# Minibinder variants against a periplasmic divalent cation tolerance protein

The target was a periplasmic divalent cation tolerance protein from Betaproteobacteria, possibly represented here by a single domain.

Target sequence: MSEILLVLTTLPDADSAAALGARLVEERLAACVNILAPCASVYRWQGRVETATEVPLLIKTSAARYAALETAILAEHPYELPEIVAVPVQRGLPGYLDWVSTETAPG

Starting minibinder, 79 residues: GEVEELEKYFSPEEKREEKIRLMKEFAKLFKEAKGDEELRKAIRVAIRYLRRAGPTAEGIVTARELLRILEEIFRARQQ

Structure prediction before any mutation:
Amino acid sequence: MSEILLVLTTLPDADSAAALGARLVEERLAACVNILAPCASVYRWQGRVETATEVPLLIKTSAARYAALETAILAEHPYELPEIVAVPVQRGLPGYLDWVSTETAPG
Amino acid sequence: GEVEELEKYFSPEEKREEKIRLMKEFAKLFKEAKGDEELRKAIRVAIRYLRRAGPTAEGIVTARELLRILEEIFRARQQ
């Protein structure tokens, strides 16, 4: 069956995070999206260390949907280079992983 | 001018809060501009500027002007 992925991205605010998360689930590109509490981000960009307040999204999807998921995030994300990273779920509750696969099946 | 007034009257905390507020406004406009890819590109560039510009009087004034211009373009294209 499809490998399950845990995907992380960050949005500049809670309303943007909620809008994106709802859209990903509605379009069956994710089974579940956790919208986390705002965090402090520290990063180097164009030679300077900057800080920001951002809202992380923790996205559960299948590897089969990842390309479509990435495309949808890129289309709706207000950053030119959004953080989008994925890790494979090596272990999980089988019924939960099956549910993620079912809810992200195309069609 | 406007930069000097911000430096005089805004604390560092108030500048930081204003940067957060402006970022929310740009993100809101980006959502509303769905379907206008040229405008969305311009909004992304403005967001890039604001993300790099520390919470400084100059950064805030420039971002306020960018937001005003982009909102005007958005309204003009809705009519």

The site included the target's loop and helix from Pro12 to Arg23, a helix end and loop from Leu74 to Glu80, and strands bearing Trp45, Thr53 and Glu54. It mixed acidic side chains with proline and aromatic rings, and the binder faced it with helices 2 and 3.

All structures and effects on binding described here were computed, and none was measured. Each mutant was compared with the parent sequence, meaning the best design at that point, and its substitutions were carried forward only if it ranked higher.

## Helix 2 and the target's proline-bearing loops

Ala27→Leu, in helix 2, left predicted affinity about the same. Alanine had only grazed the target's Pro12, Asp13 and Ser16, while leucine rested against Pro12, Asp13 and Pro78. The binder's Ile47 lost its own contact with that Pro78, so the larger side chain may have traded one packing interaction for another.

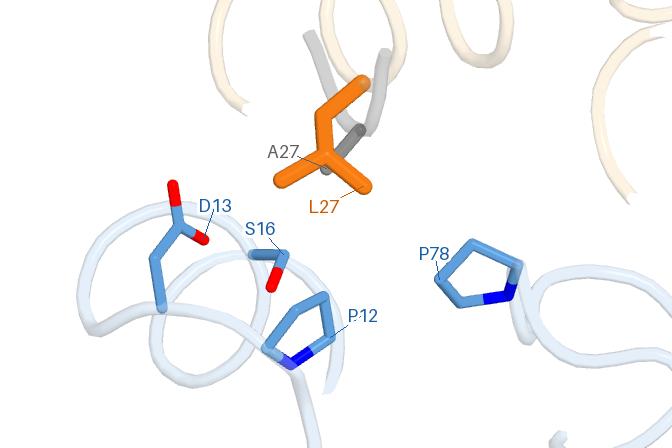
Ala27→Leu, with the old side chain in gray, the new one in orange, and target residues Pro12, Asp13, Ser16 and Pro78 in blue. Each close-up shows one of several predicted models, with close polar atoms joined by dashes; the text counts only contacts that most of the models share.

Lys24→Arg, a turn earlier, ranked level with the parent sequence. Lysine had lain against the target's Asp13, and arginine made only a glancing contact with it. Both offered a positive charge near the carboxylate, which may be why the exchange mattered little.

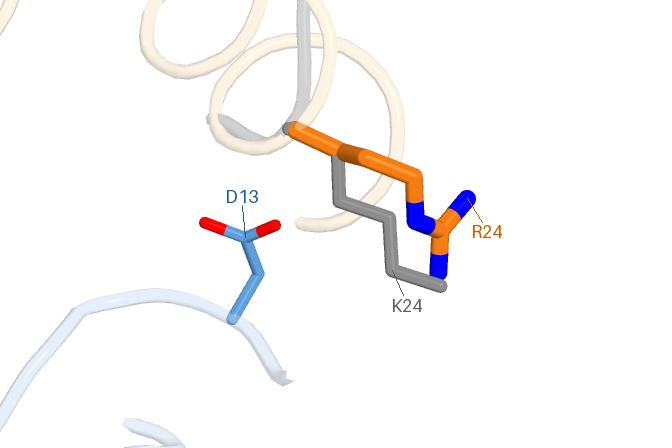
Lys24→Arg beside the target's Asp13.

A mutant combining Lys19→Ala and Phe30→Leu in helix 2 with Glu72→Ala in helix 4 scored far below the parent sequence. Phe30 had nestled against the target's Glu76, His77 and Pro78, whereas Lys19 had only brushed the target's Thr51 and Glu72 had no consistent partner. The mutant could not be placed reliably on the target, and this result alone did not show which substitution was responsible.

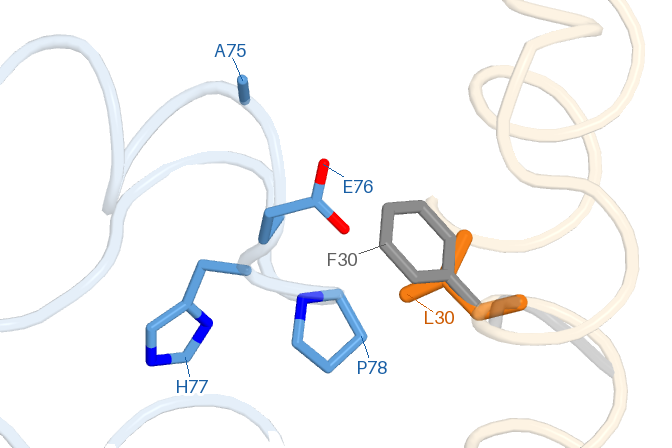
Phe30→Leu from the triple mutant, overlaid on the parent's pose, with target residues Ala75 to Pro78.

Phe30→Tyr gave a far lower predicted affinity. The bound arrangement was again uncertain, leaving no new contacts to compare. Tyrosine differs only by a hydroxyl, so the surface around the target's Glu76, His77 and Pro78 may have lacked the room or a hydrogen-bond partner for it.

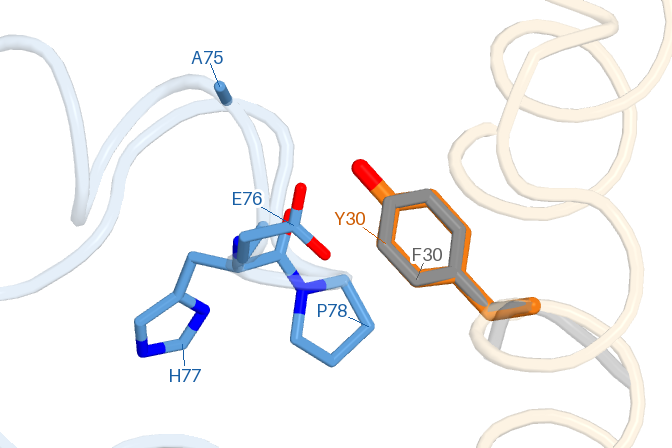
Phe30→Tyr, overlaid on the parent's pose, with target residues Ala75 to Pro78.

Ile20→Asn, earlier in helix 2, ranked higher and was carried forward. Isoleucine had scarcely reached the target's Thr53, but asparagine formed a hydrogen bond to it. An amide probably suited this polar strand residue better than a hydrocarbon did.

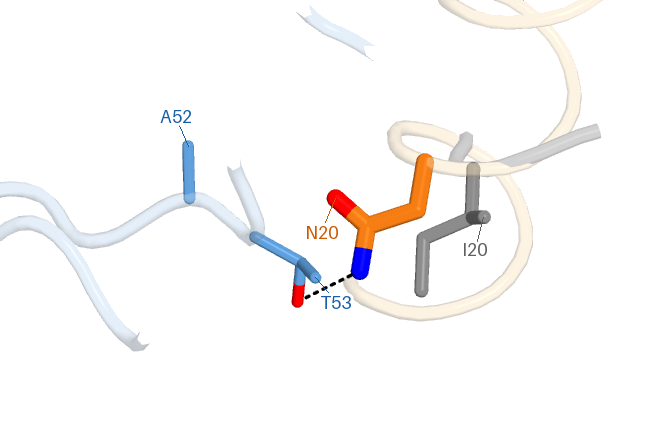
Ile20→Asn with the target's Ala52 and Thr53.

On the new parent sequence, Ala27→Thr made no appreciable difference to the ranking. Threonine went beyond alanine's light contacts, meeting the target's Pro12 and Pro78 and hydrogen-bonding to Asp13. The bond from binder Asn20 to target Thr53 disappeared, however, possibly cancelling the gain.

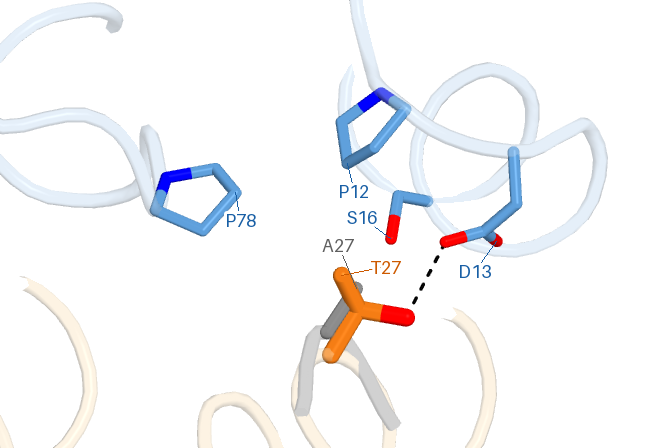
Ala27→Thr among target residues Pro12, Asp13, Ser16 and Pro78.

With Lys31→Arg, late in helix 2, predicted affinity was higher, and the mutant became the parent sequence. Lysine had made only marginal contact with the target's Ala19. Arginine lay along the target's Asp15 and Ser16 and hydrogen-bonded to the serine, suggesting that its longer reach and guanidinium donors fitted the start of that helix.

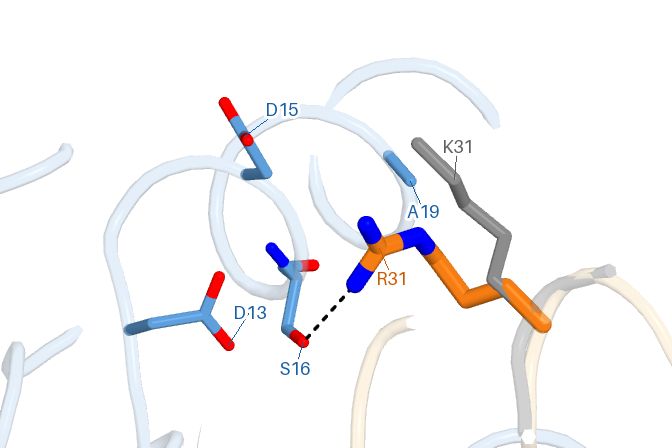
Lys31→Arg with the target's Asp13, Asp15, Ser16 and Ala19.

Phe30→Leu, this time alone, ranked far lower. Leucine still touched the target's Pro78 but no longer Glu76 or His77. The losses extended to helix 3, where Arg44 gave up its hydrogen bond to the target's Leu74 backbone and its packing against Tyr79, and binder Arg51 lost a backbone hydrogen bond with target Tyr43. The phenyl ring apparently helped seat the whole binder, and its removal could have been enough to explain the earlier triple mutant.

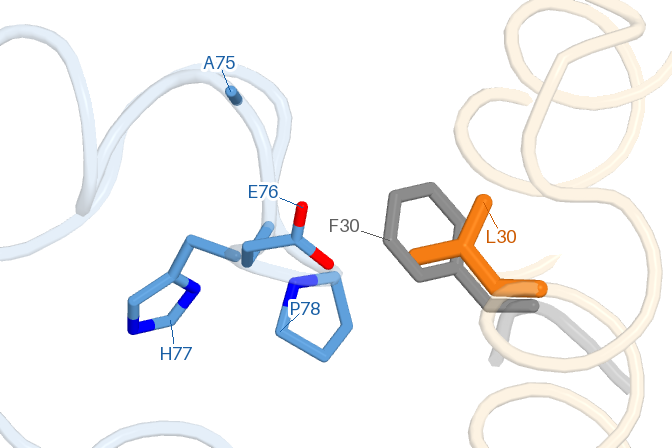
Phe30→Leu beside target residues Ala75, Glu76, His77 and Pro78.

Ala27→Ser scored about even with the parent sequence. Serine added a hydrogen bond to the target's Asp13, while binder Met23 came away from target Pro12. As with leucine and threonine, a new contact at position 27 coincided with a loss elsewhere, and alanine stayed.

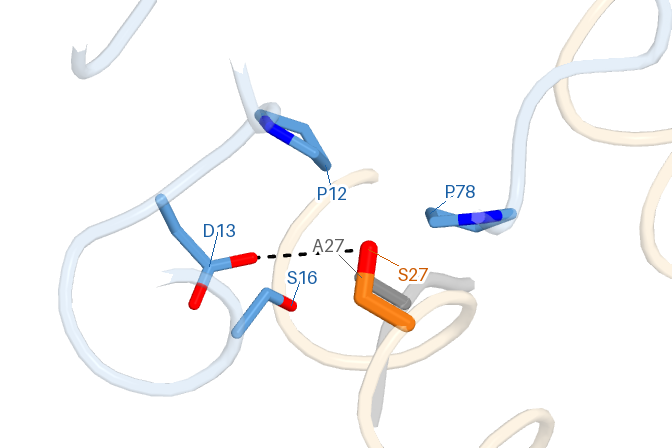
Ala27→Ser with the target's Pro12, Asp13, Ser16 and Pro78.

## Helix 3 and the end of helix 2

Arg48→Tyr, in helix 3, lowered predicted affinity. Arginine had leaned on the target's Trp45 and Glu80 and formed a salt bridge with the glutamate, which tyrosine merely skimmed. Losing the charge pair was the likely cost, and a new salt bridge between binder Arg31 and target Asp13 did not make up for it.

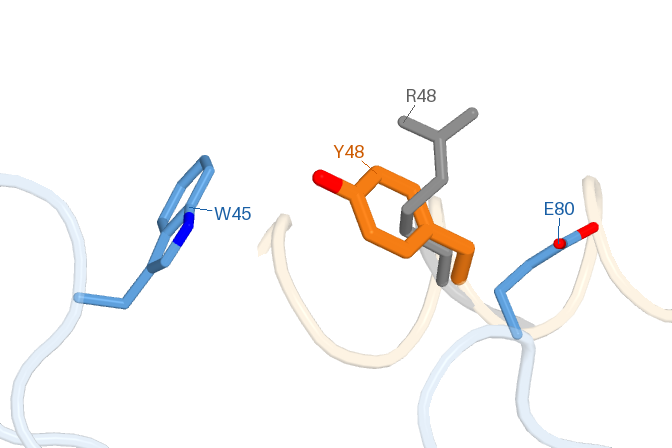
Arg48→Tyr with the target's Trp45 and Glu80.

Back in helix 2, Arg31→Asn scored below the parent sequence. Arginine's packing against target Asp15 and Ser16 and its hydrogen bond gave way to faint contacts with Ser16 and Ala19. Asparagine can also donate hydrogen bonds, but it was probably too short to do so here.

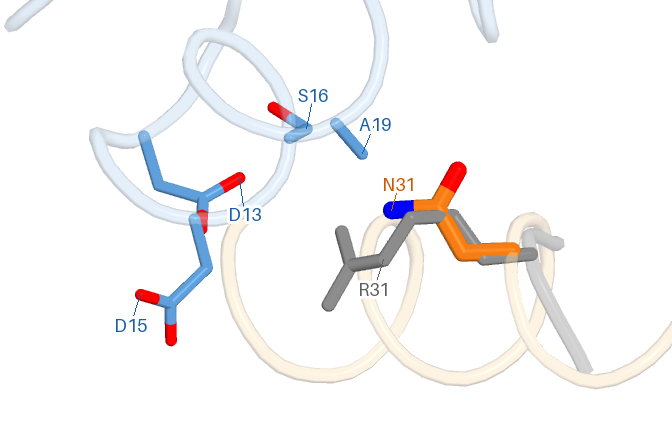
Arg31→Asn near target residues Asp13, Asp15, Ser16 and Ala19.

Ala53→Asp, in helix 3, left the ranking essentially unchanged. Neither residue made a lasting contact with the target, so the added negative charge presumably lay too far from the acidic site to matter.

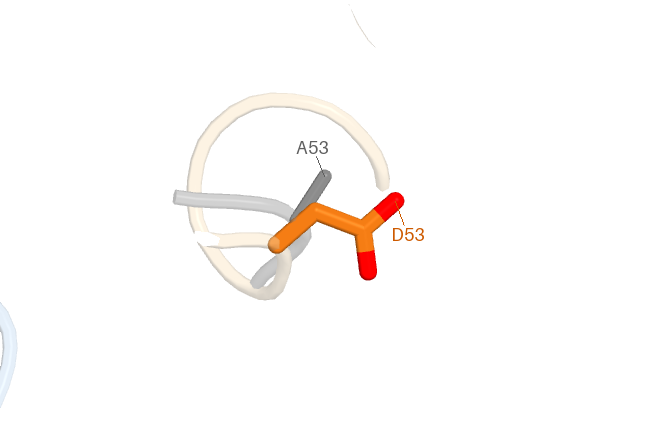
Ala53→Asp, with no target residue close enough to be drawn.

Ala53→Tyr ranked alongside the parent sequence too. Even this large ring found no stable partner, consistent with a position outside the interface.

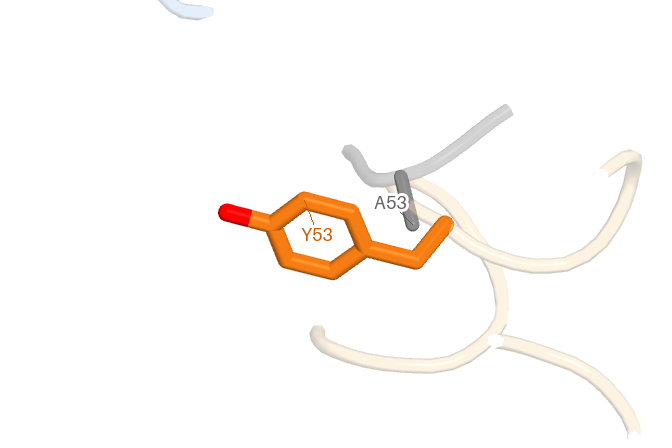
Ala53→Tyr, with no target residue within drawing range.

Next door, Arg52→Phe gave about the same predicted affinity. Arginine had contacted the target's Trp45 and Gln46, with a hydrogen bond to the latter, whereas phenylalanine settled against Tyr43 and Trp45. Aromatic packing seemed to compensate for the lost polar contact, and the parent sequence kept its arginine.

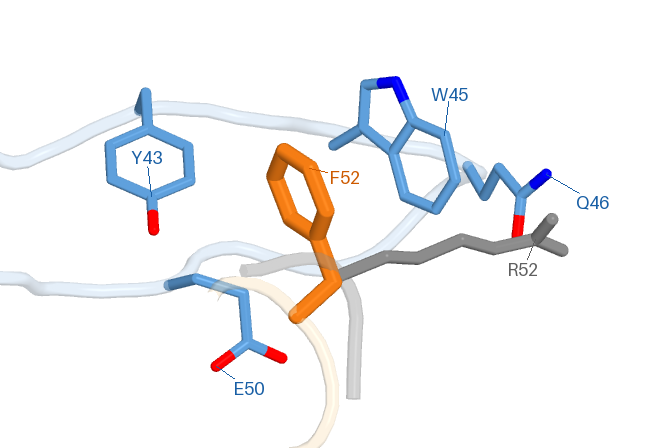
Arg52→Phe with the target's Tyr43, Trp45, Gln46 and Glu50.

Arg31→His ranked lower. Histidine held no persistent contact in place of arginine's with target Asp15 and Ser16, and binder Met23 lost its packing against target Pro12. Like asparagine, this shorter and mostly neutral side chain probably could not span the gap.

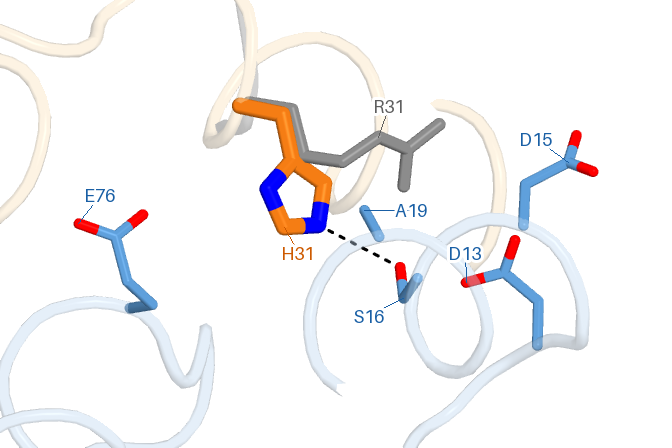
Arg31→His with target residues Asp13, Asp15, Ser16, Ala19 and Glu76.

## Around the target's Asp13, Glu76 and Glu80

Lys24→Ser in helix 2, Lys34→Arg in the following loop and Val45→Ser in helix 3 together scored above the parent sequence, and all were carried forward. Ser24 kept lysine's contact with the target's Asp13 and added a hydrogen bond. Ser45 hydrogen-bonded to the target's Glu80, which valine had hardly reached. Small hydroxyl donors plausibly suited both carboxylates.

Arg34 formed a salt bridge with the target's Glu76, as lysine had in the starting design but not in the immediate parent. Like lysine, it sat close to the positive charge of the target's Arg23. No mutant isolated any of these substitutions, so the gain belonged to the set.

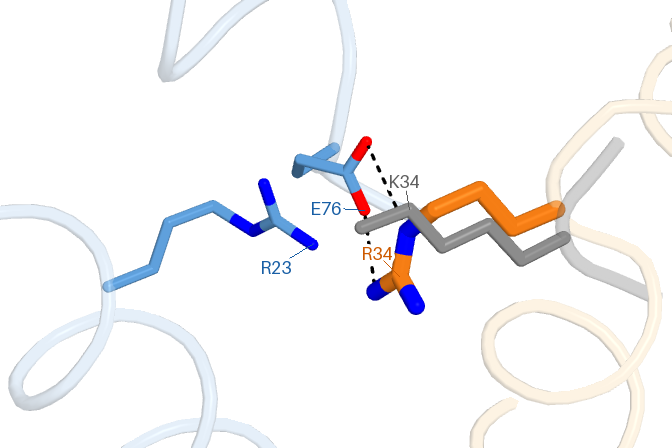
Lys34→Arg with the target's Arg23 and Glu76.

For Arg31→Trp, predicted affinity was far lower than that of the updated parent sequence. Tryptophan left the target's Asp15 and the hydrogen bond to Ser16, lying instead against Ala19, Leu20, Arg23 and Glu76. Binder Lys19 also lost its hydrogen bond to the backbone of target Thr51. The broad new packing evidently did not replace arginine's polar contacts, and the bulky ring may have shifted helix 2.

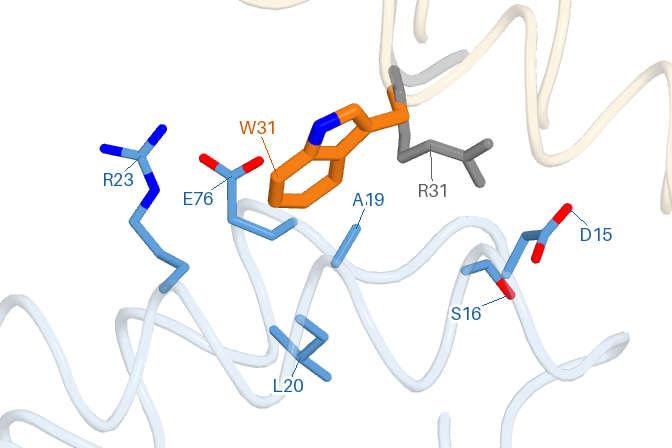
Arg31→Trp among the target's Asp15, Ser16, Ala19, Leu20, Arg23 and Glu76.

## The interface as a whole

The best design carried Ile20→Asn, Lys24→Ser, Lys31→Arg, Lys34→Arg and Val45→Ser. It ranked far higher than the starting sequence, and its interface was predicted with confidence.

Final sequence: GEVEELEKYFSPEEKREEKNRLMSEFAKLFREARGDEELRKAIRSAIRYLRRAGPTAEGIVTARELLRILEEIFRARQQ

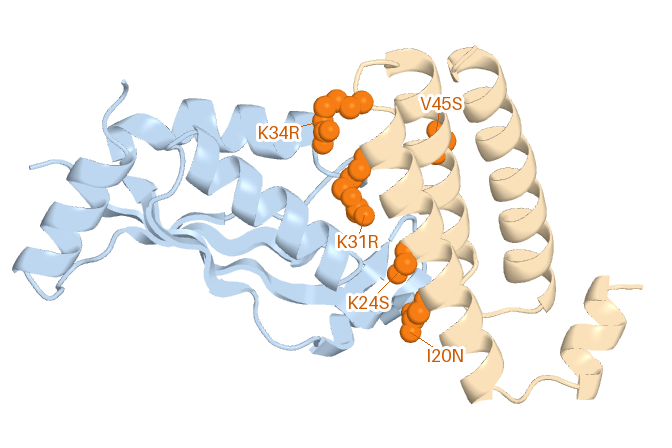
The final complex, with the target in pale blue, the binder in pale orange and side chains that differ from the start as orange spheres.

The predictions favored a binder that set Phe30 against the target's Glu76, His77 and Pro78 and met the surrounding acidic surface with positive charges and hydrogen-bond donors. Arginine was preferred at binder position 31, reaching target Asp15 and Ser16, and at position 48, paired with target Glu80. Helix 3 supplied further contacts that were never tested by substitution: Arg40 with target Glu76, Arg44 with the target backbone at Leu74, Ala75 and His77, Ile47 with target Pro78 and Tyr79, and Arg51 with target Glu54.

Asparagine was favored over isoleucine at binder position 20, although its hydrogen bond was not among the final contacts, and Ser24, Arg34 and Ser45 were favored as a group. Positions 27, 52 and 53 tolerated the alternatives tried without benefiting from them. The predictions argued against leucine or tyrosine at position 30, tyrosine at position 48, and asparagine, histidine or especially tryptophan at position 31.